# Designing a minibinder against ribosomal RNA small subunit methyltransferase A

A lone tyrosine stands out among the arginines and lysines of this site on ribosomal RNA small subunit methyltransferase A from Pseudomonadota. Facing it is a helical minibinder of 91 residues.

Target sequence: MSIDGLPPLREVIERHDLMPKKSLGQNFLFDLNLTSKIARQAGNLQDQPVIEVGPGPGGLTRALLAQGAYVTAIERDERCLDALAEIEAHYPGRLRIISGDALEQDFSALFPDGPKPRIVANLPYNVGTQLLLNWLLVEPWPPFYSSMTLMFQREVAERIVATPDSDHYGRLGVLAGWRTVSKISFDVPPQAFTPPPKVMSSVVHIIPRENPLPCNANALGQITQAAFGQRRKMLRQSLKPVGGAELLEKTGIDGTRRAETLSVEEFVALANAYRPIK

Starting binder: GDDDEDDDRYDELRDQWLEVGLRIVANIDDDRERRRIRRVLEVMAEFDLPENEDPLEVLKASFEEYAGEEARDAIRRFVELGRQMQEIARR

Structure prediction before any mutation:
């Protein structure tokens, strides 16, 4: 069933001969009820700027446009460009297609005037993790975006939203928890994709904090990299490259603890001891 | 203890895994794809591999597409090392 009068996504894929490429991590989202649900999670989109990363054949793109968004889509796979151009023609003035690698994109330049864009993406693990890190560590803060609605494999989503002592808590959870409030909105079964992935996916909704704990982002990156870089080692061992026992003494953090037990606040304290912000 | 030995082995495997991966990347002729795949590999080395095999299989497919047939043995070794890392992480 169509949400906008364009052909069903399966017909688009067949007409343009769009075989998903494993090397690009492609799993095309074809379930129209699901694409609409994801678009609604991004909030009221009427006349709002949206950056979409990796639209593929445009299933989620159409859902965003059907809700009235102005979409700028970045697509690396040139095979998808003709399909996306058909969508652009159906929604005149509402879709801009950038053919390129999202990892090389200057996202802050895409909507330089007016309201901050929302970022919406169906992200493969490999590229998606790096993109998320780039967006979490962007300068200046507050960031150029107002929210992110991102689909990841469920395990990755669980790492993003994880808190201390969770099995999934790690560097990503610390960085996300530092600058954002995030939650898993809902799970997506493999059957919603072609080809189906081996595991469940999750939609994560992420809101930047207006006033995150003051901290040098590079320092926090270095502290968390050291702390989590030696699995299950005590902090006095794992933090040696960044000051070790001296750093732990300054902050009063017990060096016999392991990284997964420390709160975001404790990691920020370590980062500020390591590189004071003034 | 057994956890300490497993963690040391994981770190050793990760170093070997990354070394093999970077060697495969160096044989990719397409400059843009070489840079992209290197960044992806480095991110995966900085974070624990997911317990499922899909991200490792995506990298395998990327290597098979861009690194040429002469890298076949290195790719096999790369995947084997990644699977050993995942097995230890499950313990």
């Amino acid at each position: 069933m169509s949400i906008d009068g364009l052909p069903p996504l399966r017909e688009v894929i067949e007409r343009h001969d769009l075989m998903p490429k494993k090397s690009l991590g492609q799993n095309f989202l074809f379930d129209l009820n699901l694409t609409s649900k994801i678009a609604r999670q991004a909030g009221n989109l009427q006349d709002q700027p949206v950056i979409e990363v990796g639209p593929g054949p445009g299933g989620l793109t159409r859902a965003l446009l059907a809700q009235g968004a102005y979409v700028t889509a970045i697509e690396r796979d040139e095979r998808c460009l003709d399909a996306l151009a058909e969508i652009e023609a159906h929604y005149p003035g509402r879709l801009r297609i950038i053919s390129g690698d999202a990892l090389e994109q200057d996202f802050s330049a895409l909507f330089p005037d007016g309201p901050k864009p929302r970022i919406v993406a169906n992200l493969p693990y490999n590229v998606g993790t790096q993109l998320l890190l780039n967006w979490l560590l962007v300068e200046p803060w507050p960031p150029f975006y107002s929210s992110m609605t991102l689909m990841f494999q469920r395990e990755v989503a669980e790492r993003i939203v994880a808190t201390p002592d969770s099995d999934h808590y790690g560097r990503l959870g610390v960085l996300a928890g530092w600058r954002t409030v995030s939650k898993i909105s809902f799970d997506v079964p493999p059957q919603a994709f072609t080809p189906p992935p081996k595991v469940m996916s999750s939609v994560v909704h992420i809101i930047p904090r207006e006033n995150p704990l003051p901290c040098n982002a590079n320092a926090l990156g270095q502290i968390t990299q050291a702390a989590f870089g030696q699995r299950r080692k005590m902090l006095r061992q794992s933090l040696k490259p960044v000051g070790g026992a001296e750093l732990l003494e300054k902050t009063g953090i017990d060096g016999t603890r392991r990284a997964e037990t420390l709160s975001v606040e404790e990691f920020v304290a370590l980062a500020n001891a390591y590189r004071p912000i003034k | 203890g057994d956890d300490d030995e497993d963690d040391d082995r994981y770190d050793e495997l990760r170093d070997q895994w990354l070394e093999v991966g970077l060697r495969i990347v160096a044989n990719i002729d397409d400059d843009r794809e070489r840079r992209r795949i290197r960044r992806v590999l480095e991110v995966m080395a900085e974070f624990d591999l997911p317990e499922n095999e899909d991200p490792l299989e995506v990298l395998k497919a990327s290597f098979e597409e861009y690194a040429g047939e002469e890298a076949r043995d290195a790719i096999r070794r790369f995947v084997e090392l990644g699977r050993q890392m995942q097995e230890i992480a499950r313990r």

All structures and effects on binding here are computed, not measured, and reflect how a structure prediction model rates the interface. Each variant is built on the working design, the best so far, and its mutations carry forward only if it scores above that design. Residues belong to the binder unless marked as the target's.

## The central loop and its flanking helices

Problem: In the loop between helices 2 and 3, Phe47 rests against target Leu133, Arg171 and Leu172, and Pro50 against target Tyr125. What do p.Phe47Thr and p.Pro50Leu do?

Solution: The variant is predicted to bind far worse. Thr47 only skims the target, and Leu50 finds no lasting partner. Threonine is probably too small to replace the ring, and losing proline may loosen the loop, though the two effects cannot be separated.

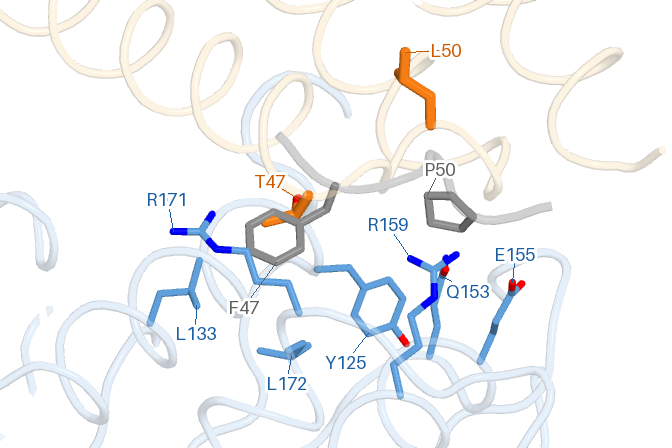
The mutations p.Phe47Thr and p.Pro50Leu, old side chains gray and new ones orange, with target residues including Tyr125, Leu133 and Leu172 in blue. The close-ups each come from a single predicted structure, whose polar contacts are dashed; only those that persist from model to model count as bonds in the text.

Problem: Asp8 in helix 1 forms a salt bridge with target Lys233, while Ala61 in helix 3 meets target Lys22 and Ser23. How do p.Asp8Glu and p.Ala61Glu fare?

Solution: Together they score below the working design. Both glutamates keep their predecessors' partners, so the contacts do not explain the drop.

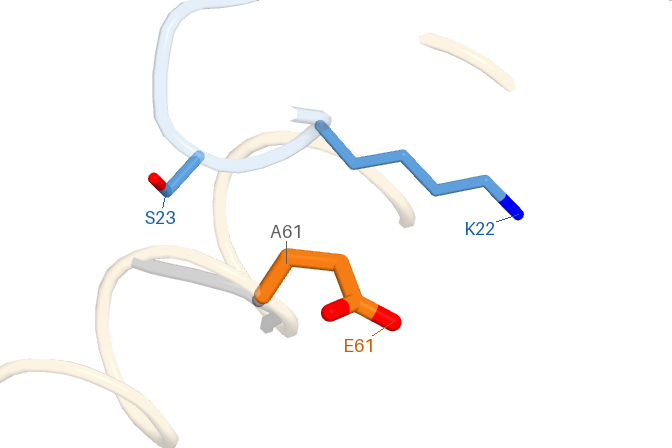
The mutation p.Ala61Glu beside target Lys22 and Ser23.

Problem: Glu46 in helix 2 pairs with target Arg171, and Ala89 in helix 4 grazes target Arg231. What follows from p.Glu46Tyr and p.Ala89Val?

Solution: Predicted binding is worse. Tyr46 trades the salt bridge for a backbone hydrogen bond with the same arginine, Val89 has no consistent contact, and Pro50 leaves target Tyr125. Losing the charge pair or the proline's contact could account for this.

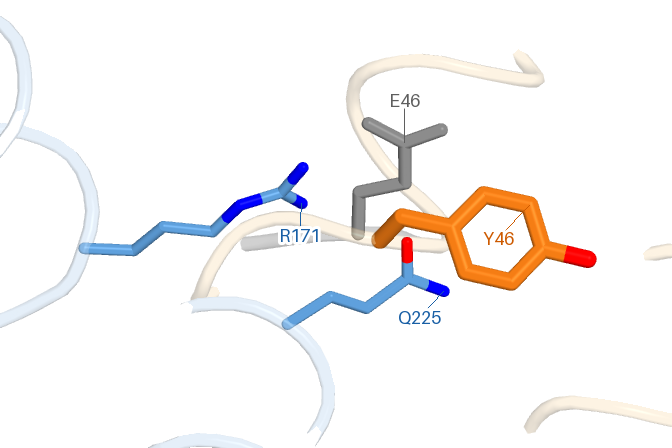
The mutation p.Glu46Tyr with target Arg171 and Gln225.

## Helix 1 and positions across the binder

Problem: Asp11 in helix 1 brushes target Gly229, Gln230 and Arg231, and Val40 in helix 2 lies against target Asn126. What happens with p.Asp11Asn and p.Val40Ser?

Solution: This variant is predicted to bind better and becomes the working design. Asn11 hydrogen-bonds to the backbone of target Gly229, Ser40 keeps its neighbour, and the central loop gains backbone hydrogen bonds to target Arg159 and Tyr125. Shedding a negative charge near backbone oxygens may help, but neither mutation is tested alone.

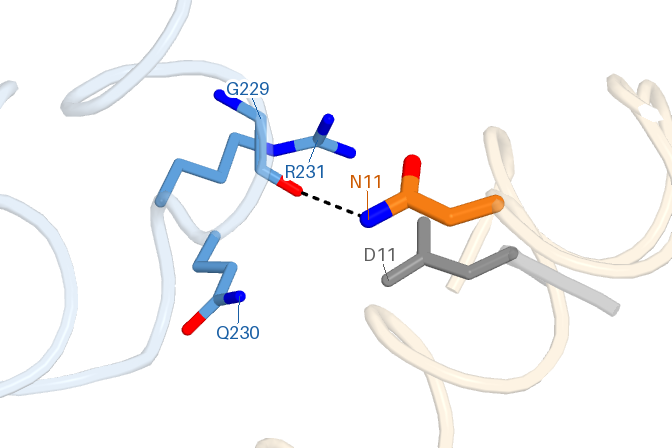
The mutation p.Asp11Asn near target Gly229, Gln230 and Arg231.

Problem: In helix 1, Asp4 touches target Lys233, and Asn11 bonds to target Gly229. Where do p.Asp4Glu and p.Asn11Arg lead?

Solution: The variant scores about level with the working design. Glu4 keeps its contact, while Arg11 leans on target Gln230, near the like charge of target Lys233. Asparagine's hydrogen bond therefore seems replaceable.

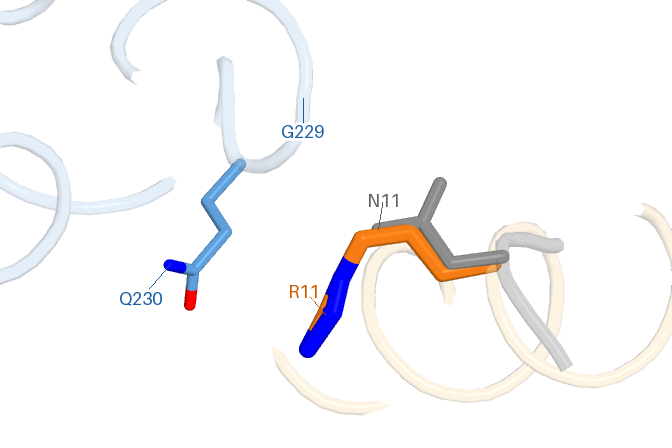
The mutation p.Asn11Arg beside target Gly229 and Gln230.

Problem: Asn11 bonds to target Gly229, nearby Asp15 has no regular partner, Pro50 meets target Tyr125, and Val58 in helix 3 touches target Gly25. What comes of p.Asn11Asp, p.Asp15Glu, p.Pro50Gly and p.Val58Ala?

Solution: The combination scores far below the working design. Asp11, Gly50 and Ala58 make only faint contacts, Glu15 stays free, and Met44 loses target Tyr125 and Asn126. A floppier loop is one plausible cause among several.

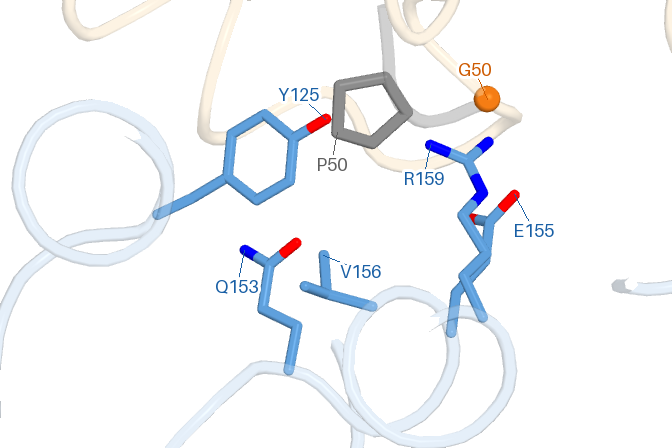
The mutation p.Pro50Gly with target Tyr125, Glu155 and Arg159.

## The faces of helices 2 and 3

Problem: Arg39 in helix 2 just reaches target Gln130, and Ser62 in helix 3 hydrogen-bonds to the backbone of target Ser23. What is the effect of p.Arg39Val and p.Ser62Ala?

Solution: The pair scores above the working design, and both are kept. Val39 nestles against target Leu103 and Gln130, while Ala62 rests on target Ser23. A compact nonpolar side chain probably suits the leucine better than arginine does, although Ala62 may also contribute.

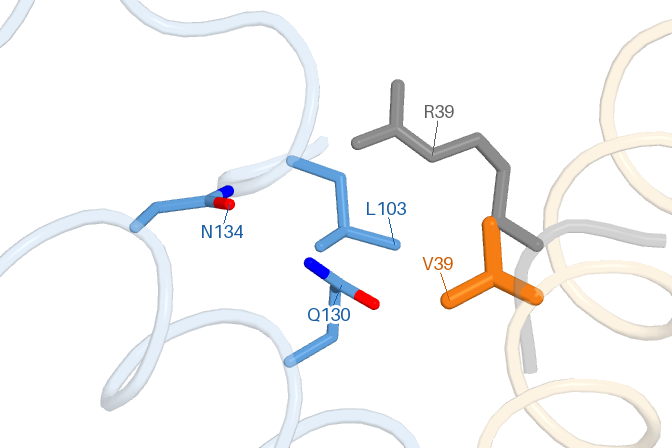
The mutation p.Arg39Val among target Leu103, Gln130 and Asn134.

Problem: Leu18 in helix 1 has no settled contact. Arg36 in helix 2 touches target Ser23, Val127 and the like-charged Arg76. Loop residue Asp48 bonds to target Arg159 and Arg231, and Val58 meets target Lys22 and Gly25. How do p.Leu18Tyr, p.Arg36Tyr, p.Asp48Pro and p.Val58Thr compare?

Solution: Predicted binding is better, so all four enter the working design. Tyr36 spreads across target Arg76, Asp101, Leu103 and Val127. Pro48 gives up a salt bridge but presses against target Arg159, keeping the backbone hydrogen bond. Thr58 bonds to the backbone of target Lys22, and Tyr18 remains unengaged. Less repulsion, broader packing and a stiffer loop may all play a part.

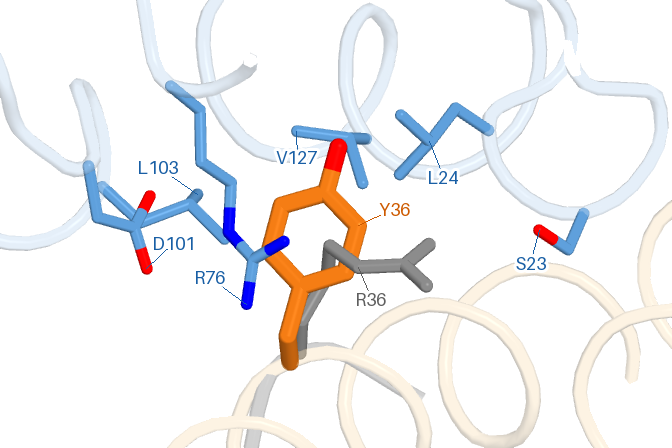
The mutation p.Arg36Tyr with target Arg76, Asp101, Leu103 and Val127.

Problem: Glu19 in helix 1 lacks a stable partner, and Glu57 in helix 3 grazes target Lys22. What do p.Glu19Ala and p.Glu57Asp bring?

Solution: Predicted binding is essentially unchanged. Ala19 stays free and Asp57 brushes target Lys22 and Lys198, suggesting that both positions are peripheral.

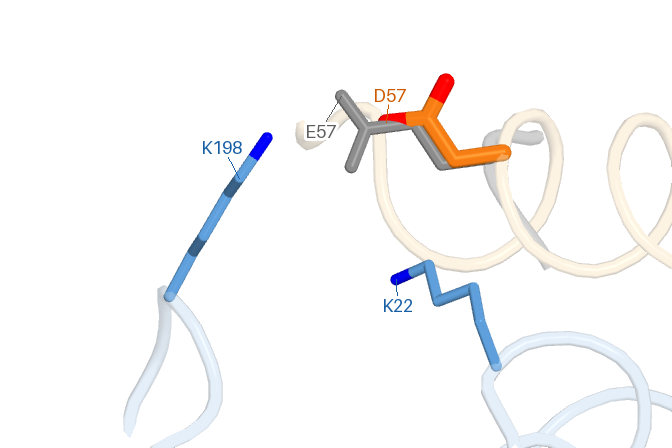
The mutation p.Glu57Asp near target Lys22 and Lys198.

Problem: Arg32 in helix 2 lies along target Arg76 and bonds to its backbone, while Glu53 in helix 3 pairs with target Lys198. What about p.Arg32Lys and p.Glu53Asp?

Solution: The variant roughly ties with the working design. Both contacts fade, and Asp54 gains a salt bridge with target Lys22. Perhaps the lost interactions matter little, or the new one compensates.

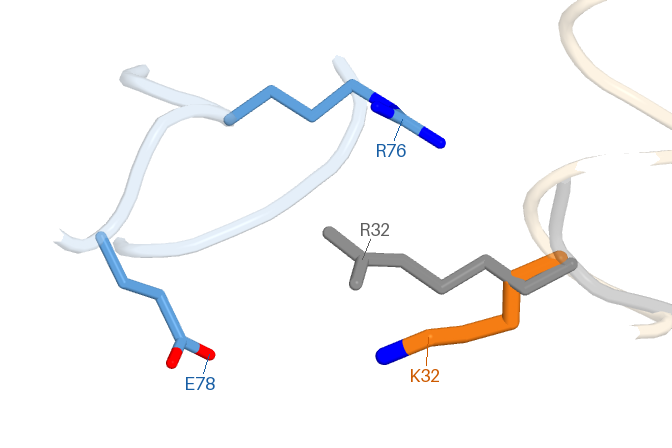
The mutation p.Arg32Lys beside target Arg76 and Glu78.

## The loop and the surrounding rim

Problem: Arg32 bonds to target Arg76, and Glu46 to target Arg171 and Gln225. In the loop, Pro50 meets target Tyr125, and Glu51 makes a backbone hydrogen bond to target Glu155. What results from p.Arg32Gly, p.Glu46Asn, p.Pro50Lys and p.Glu51Asp?

Solution: This variant is predicted to bind far worse. None of the new residues holds a contact, the binder shifts, and helix 1 loses interactions with target Arg231, Arg232 and Lys233. The loop region may help position the whole binder.

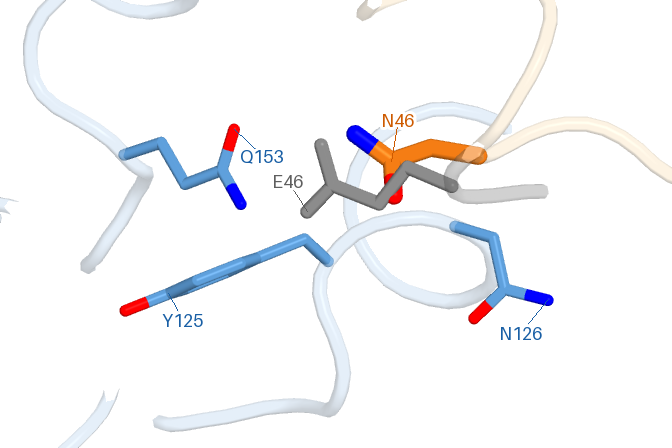
The mutation p.Glu46Asn, with the old binder laid onto the new pose, and target Tyr125, Asn126 and Gln153.

Problem: In helix 1, Asp4 skims target Arg258 and Arg14 bonds to the backbone of target Gly229. Val43 in helix 2 sits among target Tyr125, Asn126, Thr129 and Gln130, and loop residue Leu49 brushes target Arg159. How do p.Asp4Glu, p.Arg14Met, p.Val43Ala and p.Leu49Ile perform?

Solution: They score below the working design. Ala43 retains only target Asn126, Glu4 and Met14 disengage, and Ile49 stays marginal. Reduced packing and the missing hydrogen bond are both plausible causes.

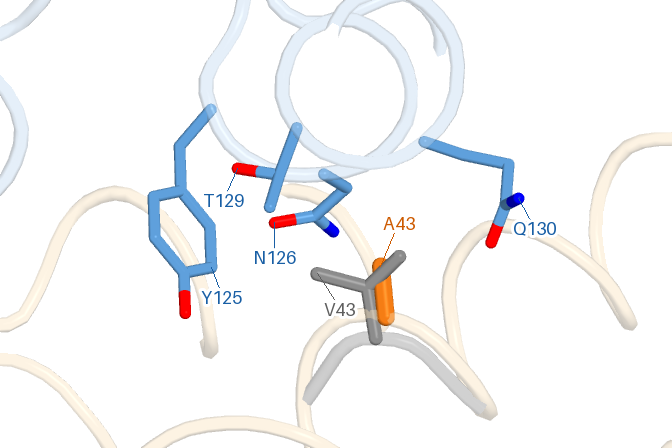
The mutation p.Val43Ala among target Tyr125, Asn126, Thr129 and Gln130.

Problem: Arg14 bonds to target Gly229, and Ala62 rests on target Ser23. What happens with p.Arg14Gly and p.Ala62Leu?

Solution: Binding is predicted to be worse. Gly14 loses the bond, Leu62 keeps its neighbour, and helix 2 loses a hydrogen bond to target Arg76 and contact with target Asp101. Arg14 again appears useful, though leucine's bulk could also nudge the binder.

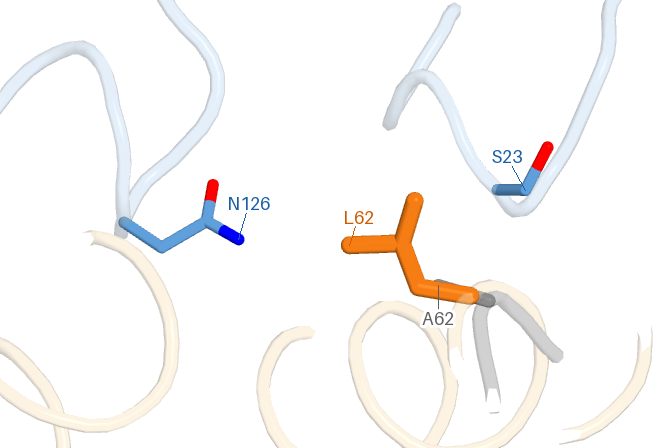
The mutation p.Ala62Leu with target Ser23 and Asn126.

Problem: Arg32 lies along target Arg76, and Phe47 fits among target Thr129, Leu133, Arg171 and Leu172. Where do p.Arg32Asp and p.Phe47Val leave the design?

Solution: It scores far below the working design. Both new residues make only glancing contacts, and Val43, Met44 and Glu46 each lose some packing. As with threonine earlier, a small residue at position 47 probably leaves the pocket underfilled, though neither variant isolates that change.

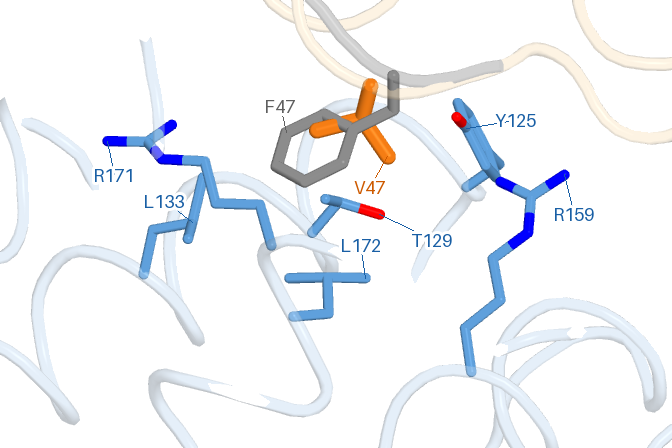
The mutation p.Phe47Val with target Thr129, Leu133, Arg171 and Leu172.

Problem: Glu33 in helix 2 forms a salt bridge with target Arg76, while loop residue Asn52 hydrogen-bonds to target Gln153 and touches target Val199. What do p.Glu33Ser and p.Asn52Val do?

Solution: The variant is predicted to bind worse. Ser33 hardly reaches the arginine, and Val52 keeps only the valine contact. Giving up these polar interactions is the likely cost.

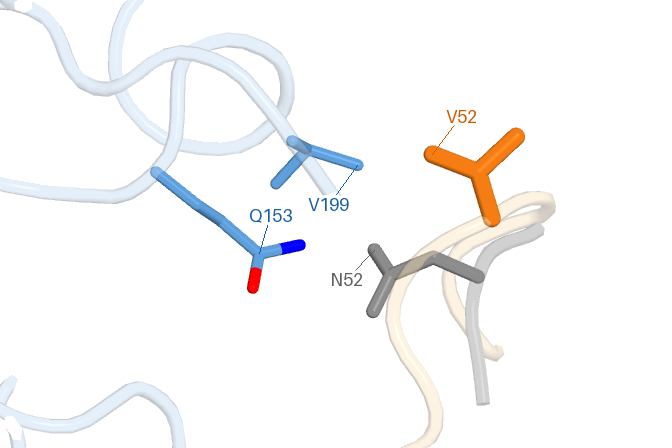
The mutation p.Asn52Val beside target Gln153 and Val199.

## The whole interface

The best design carries p.Asp11Asn, p.Leu18Tyr, p.Arg36Tyr, p.Arg39Val, p.Val40Ser, p.Asp48Pro, p.Val58Thr and p.Ser62Ala. It is predicted to bind far better than the starting binder, with a confidently modelled interface.

Final binder: GDDDEDDDRYNELRDQWYEVGLRIVANIDDDRERRYIRVSLEVMAEFPLPENEDPLETLKAAFEEYAGEEARDAIRRFVELGRQMQEIARR

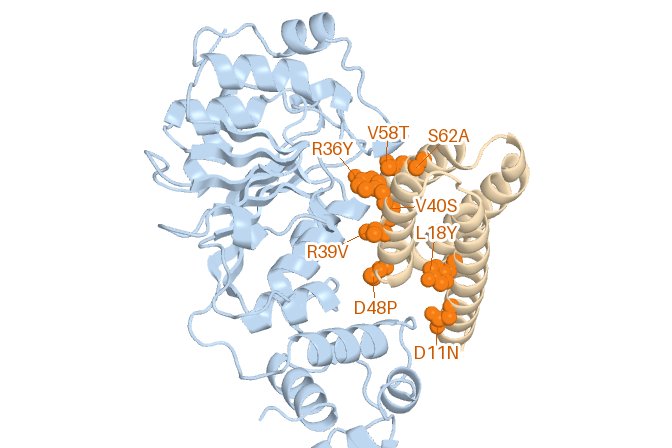
The final complex, with the target pale blue, the binder pale orange and side chains that differ from the start as orange spheres.

Because every variant combines mutations, preferences at single positions remain inferences. The predictions favor a well-packed centre: a large aromatic residue at binder position 47 against target Leu133 and Leu172, proline at 50 against target Tyr125, and valine at 43. Tyr36 and Val39 extend this surface to target Leu103, while Pro48 may steady the loop.

Around that centre, they favor acidic residues at 33 and 46 facing target Arg76 and Arg171, and hydrogen bonds from Arg14, Asn52 and Thr58. Position 11 appears to prefer a non-acidic side chain, and small residues suit 40 and 62. Positions 19, 53 and 57 tolerate the changes tried.

The predictions argue most strongly against shrinking Phe47 or replacing Pro50. They also discourage adding negative charge simply because the site is basic: an acidic side chain seems most useful where it can reach a specific partner.